# Side chains at a minibinder's interface with an ester cyclase

The target is an ester cyclase from Haloarculaceae.

Target sequence: MPEVTAEVENLIRDYERLWNEGNYAEIPTLAADSFVLHDPGYPETVRGRDAFETYLRELREGFPDFHVEIEDMATSGGTVMAKWTMTGTHEGEFAEIPPTGNSVELEGMDTVEIADGTVQEHRIYYDSRALFEQVGLTDE

Starting binder: SLEEIVDKYADLLENAIKDEEEFEKLVEKLHDFIVKKYGVEDEDKLYKLIKEKMEERRKERNQ

In silico complex, binder last:
């Protein structure tokens, strides 16, 4: 039962590529119609495929060189958990923060719930205060 | 060591936990992750350690 299939591994590889390459036309084959994403650095929960595409476009507008590296990954049942490092340069507006020109490097984890050959829910875990500090936003 | 492994991942998750229901699910997911990644002989000890380490961090953040 907790066995991971090659199909799950292929889905996760293609899903990671979506984030790194911005091939938005692949979203319907990778994300469920009811897809939900939680990013602590983004003002709202992302619900559905259209909102997901908007989110990814905003991310790449804010960080045109956005790159995420998956360093550790394991799966159990339909759940994937991973440790990642993200890098980018803040060259555009993201999450209502105007560009600062600062480079960022973040570490975090995420969980991805998979069913019916698509990603159903994605939760991202990182210290959003570290992101804001690196882009130069101070918290009063 | 097992404690070092748990501390590493618990640190990454410390500031993201906001919901008590999601906290319990995250403890279980991290347990499965560490078992699968590192191959742990005593899974009950690992579970207790994960729960202890993450609860300490959640309480400090919430206070």
């Amino acid at each position: 039962m907790p066995e991971v299939t090659a199909e799950v591994e292929n889905l996760i590889r293609d899903y990671e590529r979506l984030w790194n390459e911005g091939n938005y036309a692949e979203i319907p084959t990778l994300a469920a119609d009811s897809f939900v994403l939680h990013d602590p650095g983004y003002p709202e929960t992302v619900r559905g495929r259209d909102a997901f595409e908007t989110y990814l476009r905003e991310l790449r507008e804010g960080f045109p060189d956005f790159h995420v590296e998956i360093e550790d990954m394991a799966t159990s049942g339909g759940t994937v958990m991973a440790k990642w490092t993200m890098t980018g340069t803040h060259e555009g507006e993201f999450a209502e923060i105007p560009p600062t020109g600062n480079s960022v490097e973040l570490e975090g984890m995420d969980t991805v719930e998979i069913a019916d050959g698509t990603v159903q829910e994605h939760r991202i875990y990182y210290d959003s205060r570290a992101l804001f500090e690196q882009v130069g936003l101070t918290d009063e | 060591s097992l404690e070092e492994i748990v501390d590493k991942y618990a640190d990454l998750l410390e500031n993201a936990i906001k919901d008590e229901e999601e906290f319990e699910k995250l403890v279980e997911k991290l347990h499965d992750f560490i078992v699968k990644k590192y191959g742990v002989e005593d899974e009950d000890k690992l579970y207790k350690l994960i729960k202890e380490k993450m609860e300490e961090r959640r309480k400090e953040r919430n206070q």

Nothing here was measured in the lab: all structures and binding outcomes are computational predictions.

## Around the target's Met81 and Met109

The first variant makes the change Lys29Leu in the template, meaning the best design so far. On binder helix 3, Lys29 lies against target Thr79 and Thr111 and forms a salt bridge with Glu113. The variant performs about level with the template in silico and is not kept. Leu29 touches target Ser76, Thr79, Met81 and Thr111, while binder Lys25 takes over the bridge to Glu113. That handover may explain why losing the charge costs so little.

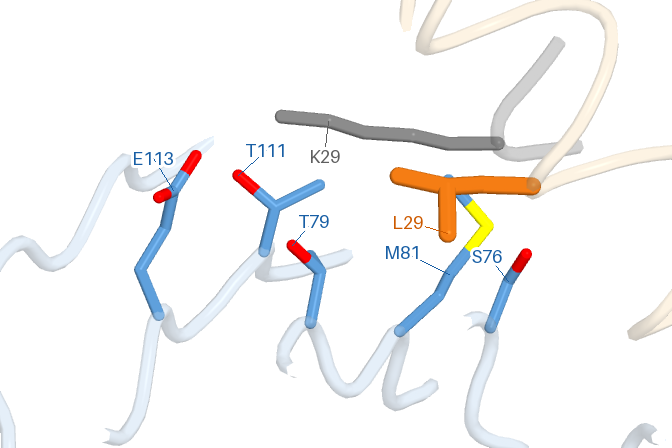
Lys29Leu, with the old side chain in gray, the new one in orange, and target Ser76, Thr79, Met81, Thr111 and Glu113 in blue. Only one of the repeated predictions is pictured each time, with dashes for its possible hydrogen bonds; the text goes by what most predictions agree on, which may be fewer bonds.

Tyr9Ser+Lys29Asn changes the same lysine along with a helix 1 tyrosine that rests on target Lys83 and Met109. This pair underperforms in silico and is dropped. Ser9 only grazes Met109, and Asn29 keeps target Thr79 but loses Thr111 and the salt bridge. Both side chains are shorter, so lost reach is a likely cause, though their shares cannot be separated.

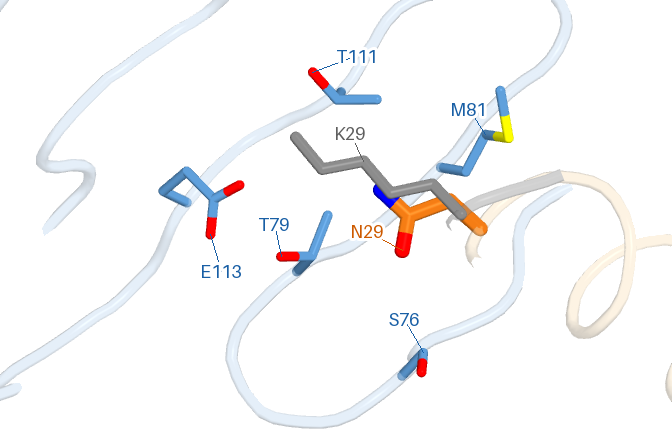
Lys29Asn beside target Thr79, Thr111 and Glu113.

Leu30Lys replaces a helix 3 leucine that touches target Met81. It underperforms the template by a wide margin in silico and is discarded. The model cannot place this binder reliably, so there are no new contacts to read. Probably a charged amine is too costly to bury against methionine, which offers nothing to replace the surrounding water.

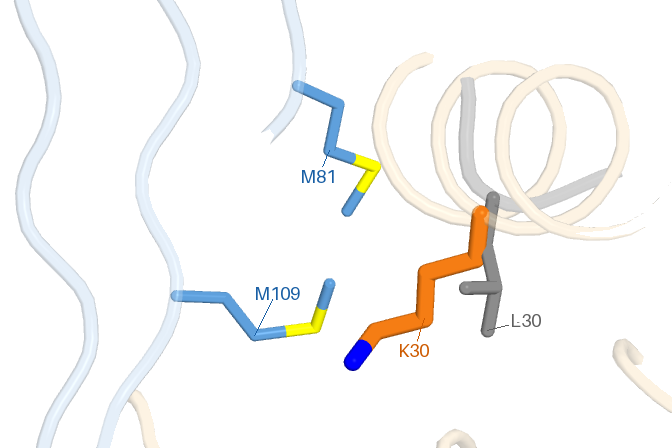
Leu30Lys overlaid on the template's pose, with target Met81 and Met109.

Phe33Val changes a helix 3 ring that spans target Asp72, Met73, Ala74, Met81 and Met109. In silico, the variant underperforms heavily, so Phe33 stays. No dependable binding arrangement emerges. Valine is hydrophobic too, but it is probably too small to cover this patch.

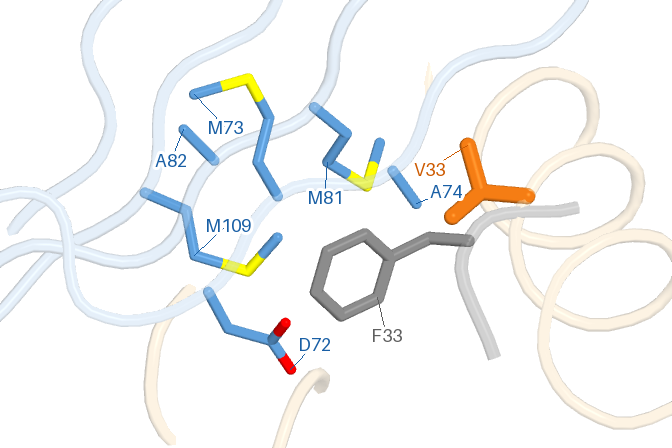
Phe33Val among target Asp72, Met73, Ala74, Met81 and Met109.

Leu13Trp+Lys29Ser alters a binder loop leucine lying on target Met109 and Tyr125, plus the lysine paired with target Glu113. The combination underperforms severely in silico and is set aside. Its position on the target is uncertain. Since Lys29 has already tolerated one replacement, crowding by the bulky tryptophan is a reasonable guess, but serine could contribute as well.

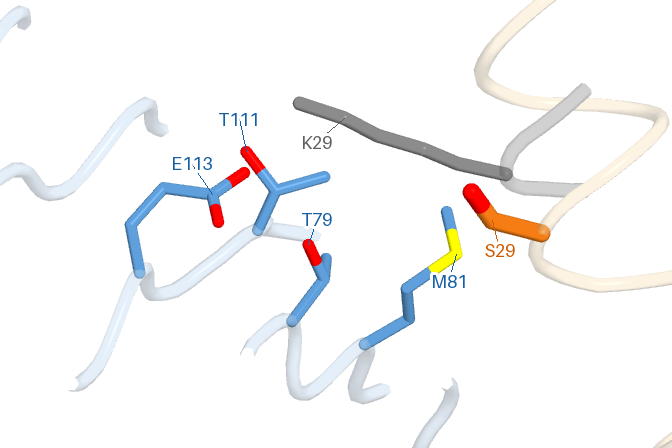
Lys29Ser near target Thr79, Met81, Thr111 and Glu113.

Phe33Leu puts a branched aliphatic side chain in place of the ring that touches three target methionines. It greatly underperforms the template in silico and is not adopted. The prediction yields no trustworthy complex. Leucine suits helices well, so the loss of a broad, flat surface seems a better explanation than helix stability.

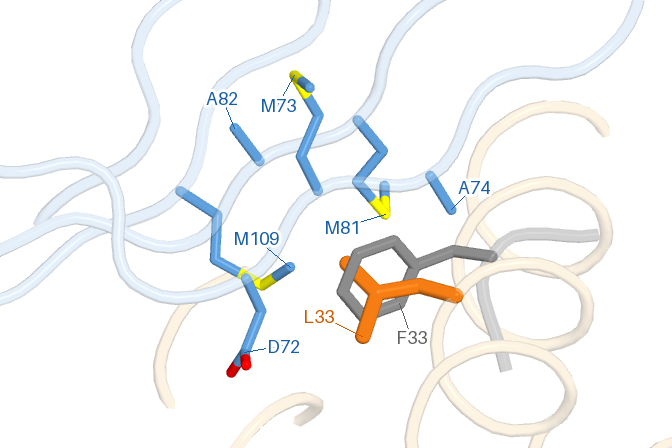
Phe33Leu with target Met73, Ala74, Met81 and Met109.

Phe33Met offers that same target patch a long, flexible side chain. This variant also underperforms sharply in silico, leaving the template unchanged. It too lacks a reliable placement. With three hydrophobic replacements faring so poorly, the site appears to need the ring's size and shape, perhaps helped by the favorable contact that aromatic rings make with methionine sulfur.

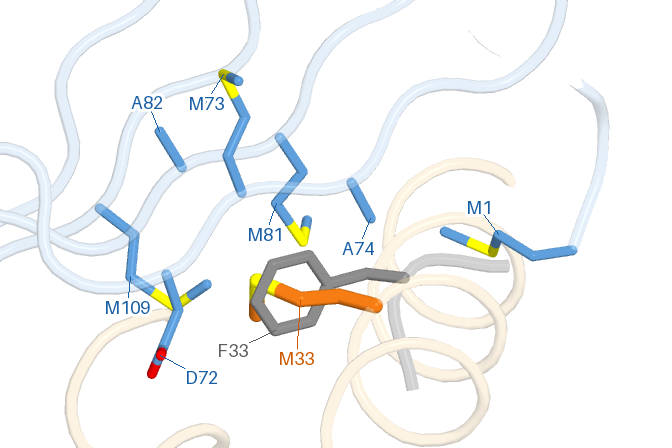
Phe33Met with target Asp72, Met73, Ala74, Met81 and Met109.

## Target Tyr125 and the neighboring strands

In Leu12Phe+Leu13Asn, two adjacent binder leucines change. Leu12 touches target Lys83, Glu107 and Met109, and Leu13 touches Met109 and Tyr125. The variant underperforms by a large margin in silico, and both leucines stay. Without a credible complex, the cause remains open: phenylalanine may crowd its site, or asparagine may bring an unsatisfied polar group into a hydrophobic contact.

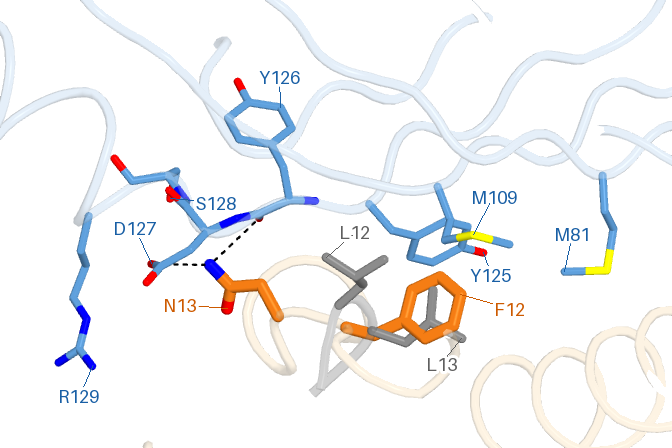
Leu12Phe+Leu13Asn near target Met81, Met109, Tyr125 and Asp127.

Glu22Asp+Leu26Thr acts on helix 3, where Glu22 forms a salt bridge with target Arg123 and Leu26 leans on target Tyr125. In silico it underperforms drastically and is dropped. The model finds no convincing way to dock it. Aspartate keeps the charge but is one methylene shorter, and threonine offers less hydrophobic surface, so either change could loosen this end of the helix from the target.

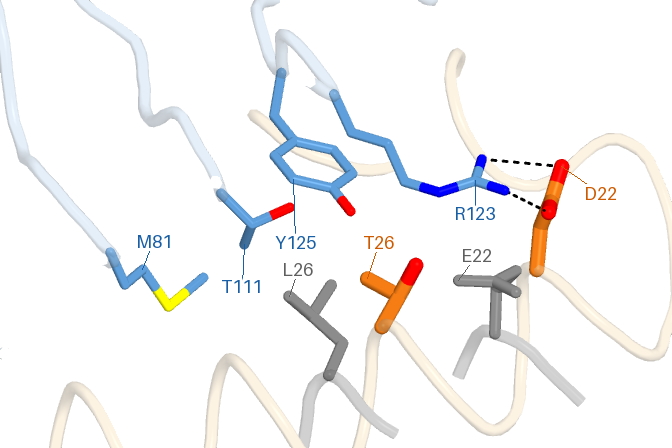
Glu22Asp+Leu26Thr facing target Met81, Thr111, Arg123 and Tyr125.

Tyr9Val+Leu26Ile replaces the tyrosine over target Lys83 and Met109 and the leucine on target Tyr125. The pair strongly underperforms the template in silico and is not kept. Its predicted placement is too uncertain to interpret. Valine removes much of a large side chain, whereas isoleucine only rearranges one, but this variant alone cannot say which matters.

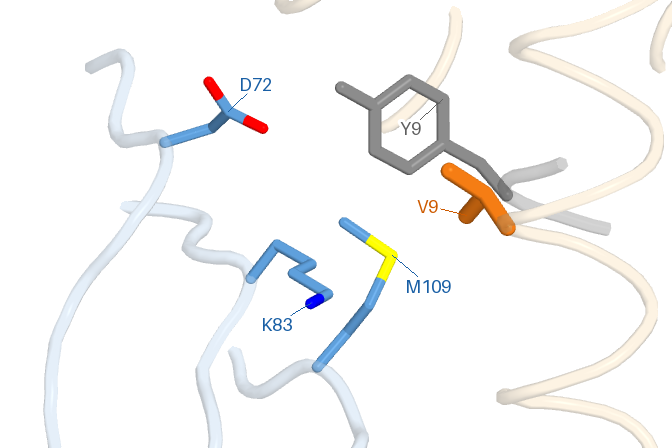
Tyr9Val overlaid on the template's pose, with target Asp72, Lys83 and Met109.

Ala16Asn+Lys29Asn changes a helix 2 alanine that sits against target Tyr125, together with the lysine that reaches target Glu113. It underperforms very markedly in silico, so the template stands. No well-defined complex is predicted. Lys29Asn appeared earlier in a variant with a milder loss, which suggests, without proving, that position 16 has little room for a larger, polar group.

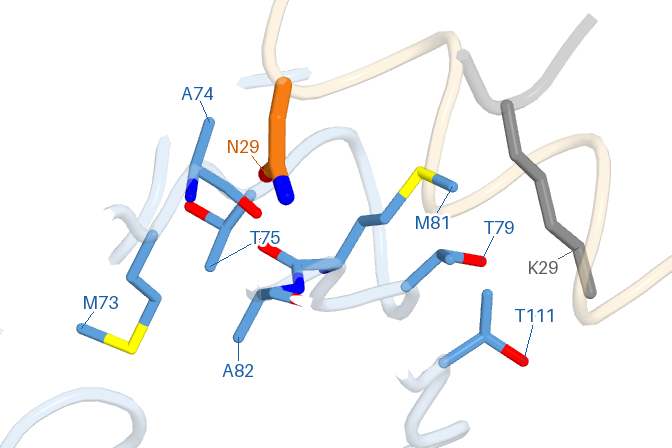
Lys29Asn overlaid on the template's pose, near target Thr79, Met81 and Thr111.

Leu26Ile now appears alone, at the leucine that contacts target Tyr125. It outperforms the template in silico and becomes the new template. Ile26 keeps Tyr125 and adds target Met81, while binder Leu12 gains a contact with target Gly108. Moving the branch point apparently lets the same hydrophobic volume fit the surface better. The result also points to Tyr9Val as the likely liability in the earlier pairing.

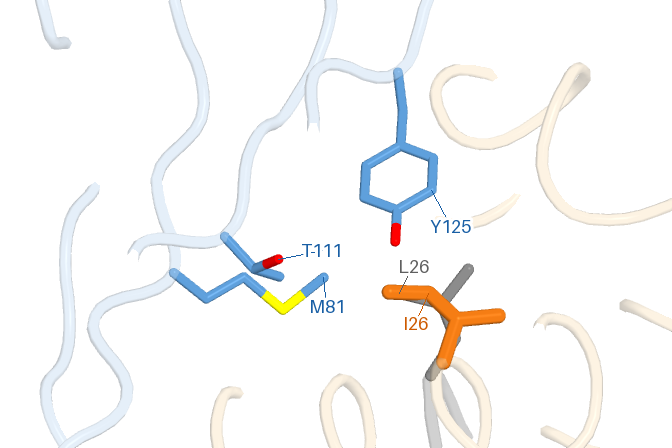
Leu26Ile next to target Met81, Thr111 and Tyr125.

## The target's loops at Asp127 and Pro2

Asn15Lys changes a residue on binder helix 2. In the current template, Asn15 touches target Pro40 and Tyr125 and hydrogen bonds to the backbone of Ile124 and Tyr126. The variant roughly matches the template in silico, and Asn15 is retained. Lys15 gives up those contacts and lies against target Asp127, and binder Glu22 loses its hydrogen bond to Tyr125. The contacts do not explain why these losses are tolerated.

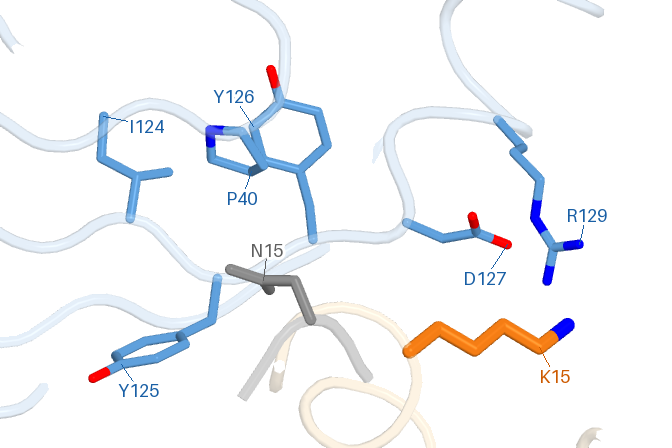
Asn15Lys with target Pro40, Ile124, Tyr125, Tyr126 and Asp127.

Lys36Ala+Lys53Arg changes two binder lysines. Lys36, on helix 3, only brushes target Ala74 and Thr75 in this template, and Lys53, on helix 4, has no consistent target contact. In silico this variant outperforms the template, and both changes are carried forward. Ala36 rests against target Pro2, while Arg53 still makes no lasting contact. Trading a flexible, underused lysine for a compact, helix-favoring alanine is a plausible benefit, but neither change is tested alone.

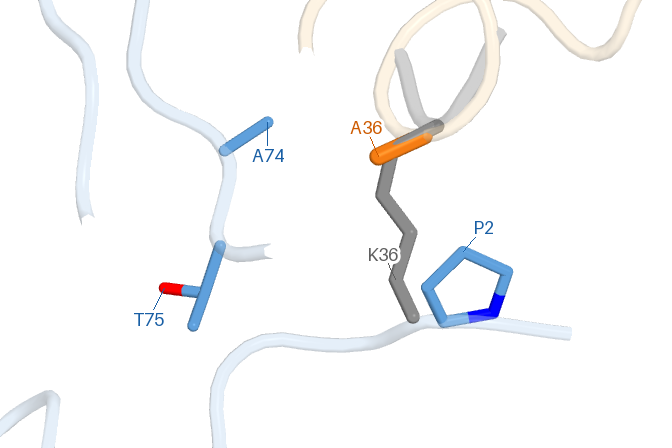
Lys36Ala beside target Pro2, Ala74 and Thr75.

## The strand surface at target Lys83 and Gly108

Leu12Val+Lys29Ile brings in two beta-branched residues. Binder Leu12 covers target Lys83, Glu107, Gly108 and Met109, while Lys29 touches target Thr111 and pairs with Glu113. The variant underperforms in silico and is left behind. Val12 no longer reaches Met109, and Ile29 contacts target Thr111 and Tyr125 with no salt bridge. This time binder Lys25 does not take over the bridge and instead sits near the like-charged target Arg123. Reduced packing and poorer charge pairing may both contribute.

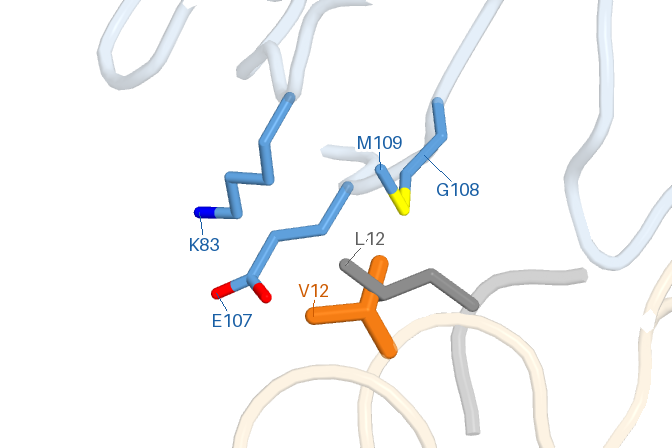
Leu12Val against target Lys83, Glu107, Gly108 and Met109.

Leu12Asn+Glu22Asp changes that same leucine and the glutamate that bridges to target Arg123 and hydrogen bonds to Tyr125. It underperforms the template dramatically in silico and is discarded. Asn12 hydrogen bonds to target Lys83 and still touches Gly108 and Met109, but Asp22 has no stable contact. Binder Asn15 also loses its contacts with target Pro40, Ile124 and Tyr125. Aspartate's shorter reach is a likely factor and fits both variants containing it, although it never appears alone.

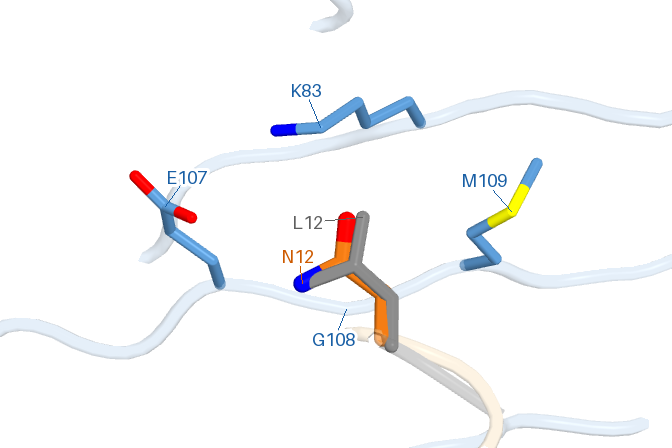
Leu12Asn against target Lys83, Glu107, Gly108 and Met109.

## The interface as a whole

The best design is Leu26Ile+Lys36Ala+Lys53Arg. It far outperforms the starting binder in silico, and its interface is predicted with confidence.

Final binder: SLEEIVDKYADLLENAIKDEEEFEKIVEKLHDFIVAKYGVEDEDKLYKLIKERMEERRKERNQ

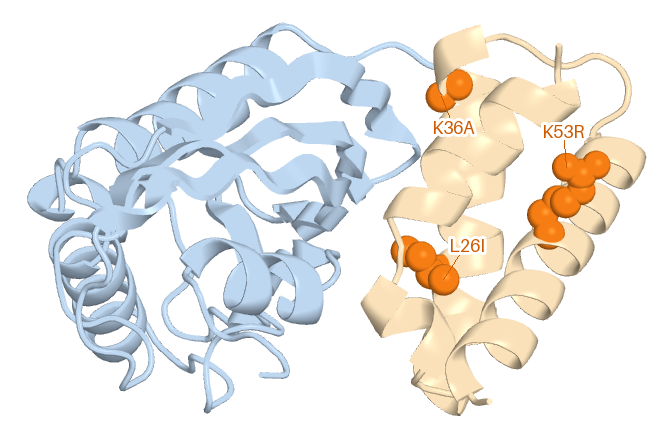
The final complex, with the target in pale blue, the binder in pale orange, and the side chains changed by Leu26Ile+Lys36Ala+Lys53Arg as orange spheres.

The predictions favor a closely fitted hydrophobic face over target Met81, Met109 and Tyr125. Single changes give the clearest evidence: binder position 33 favors phenylalanine over the aliphatic and methionine replacements tried, position 30 favors leucine over lysine, and position 26 favors isoleucine over leucine. Paired changes suggest, less firmly, keeping a large ring at 9, leucines at 12 and 13, and a small residue at 16.

Around that face, the predictions favor a glutamate at binder position 22, long enough to reach target Arg123. Other edge positions look more forgiving: 29 accepts leucine when Lys25 can pair with target Glu113, 15 accepts lysine, and alanine at 36 does well alongside Arg53. The changes to avoid are those that shrink the central side chains, put charged or polar groups against the target's methionines, or shorten the reach to its Arg123.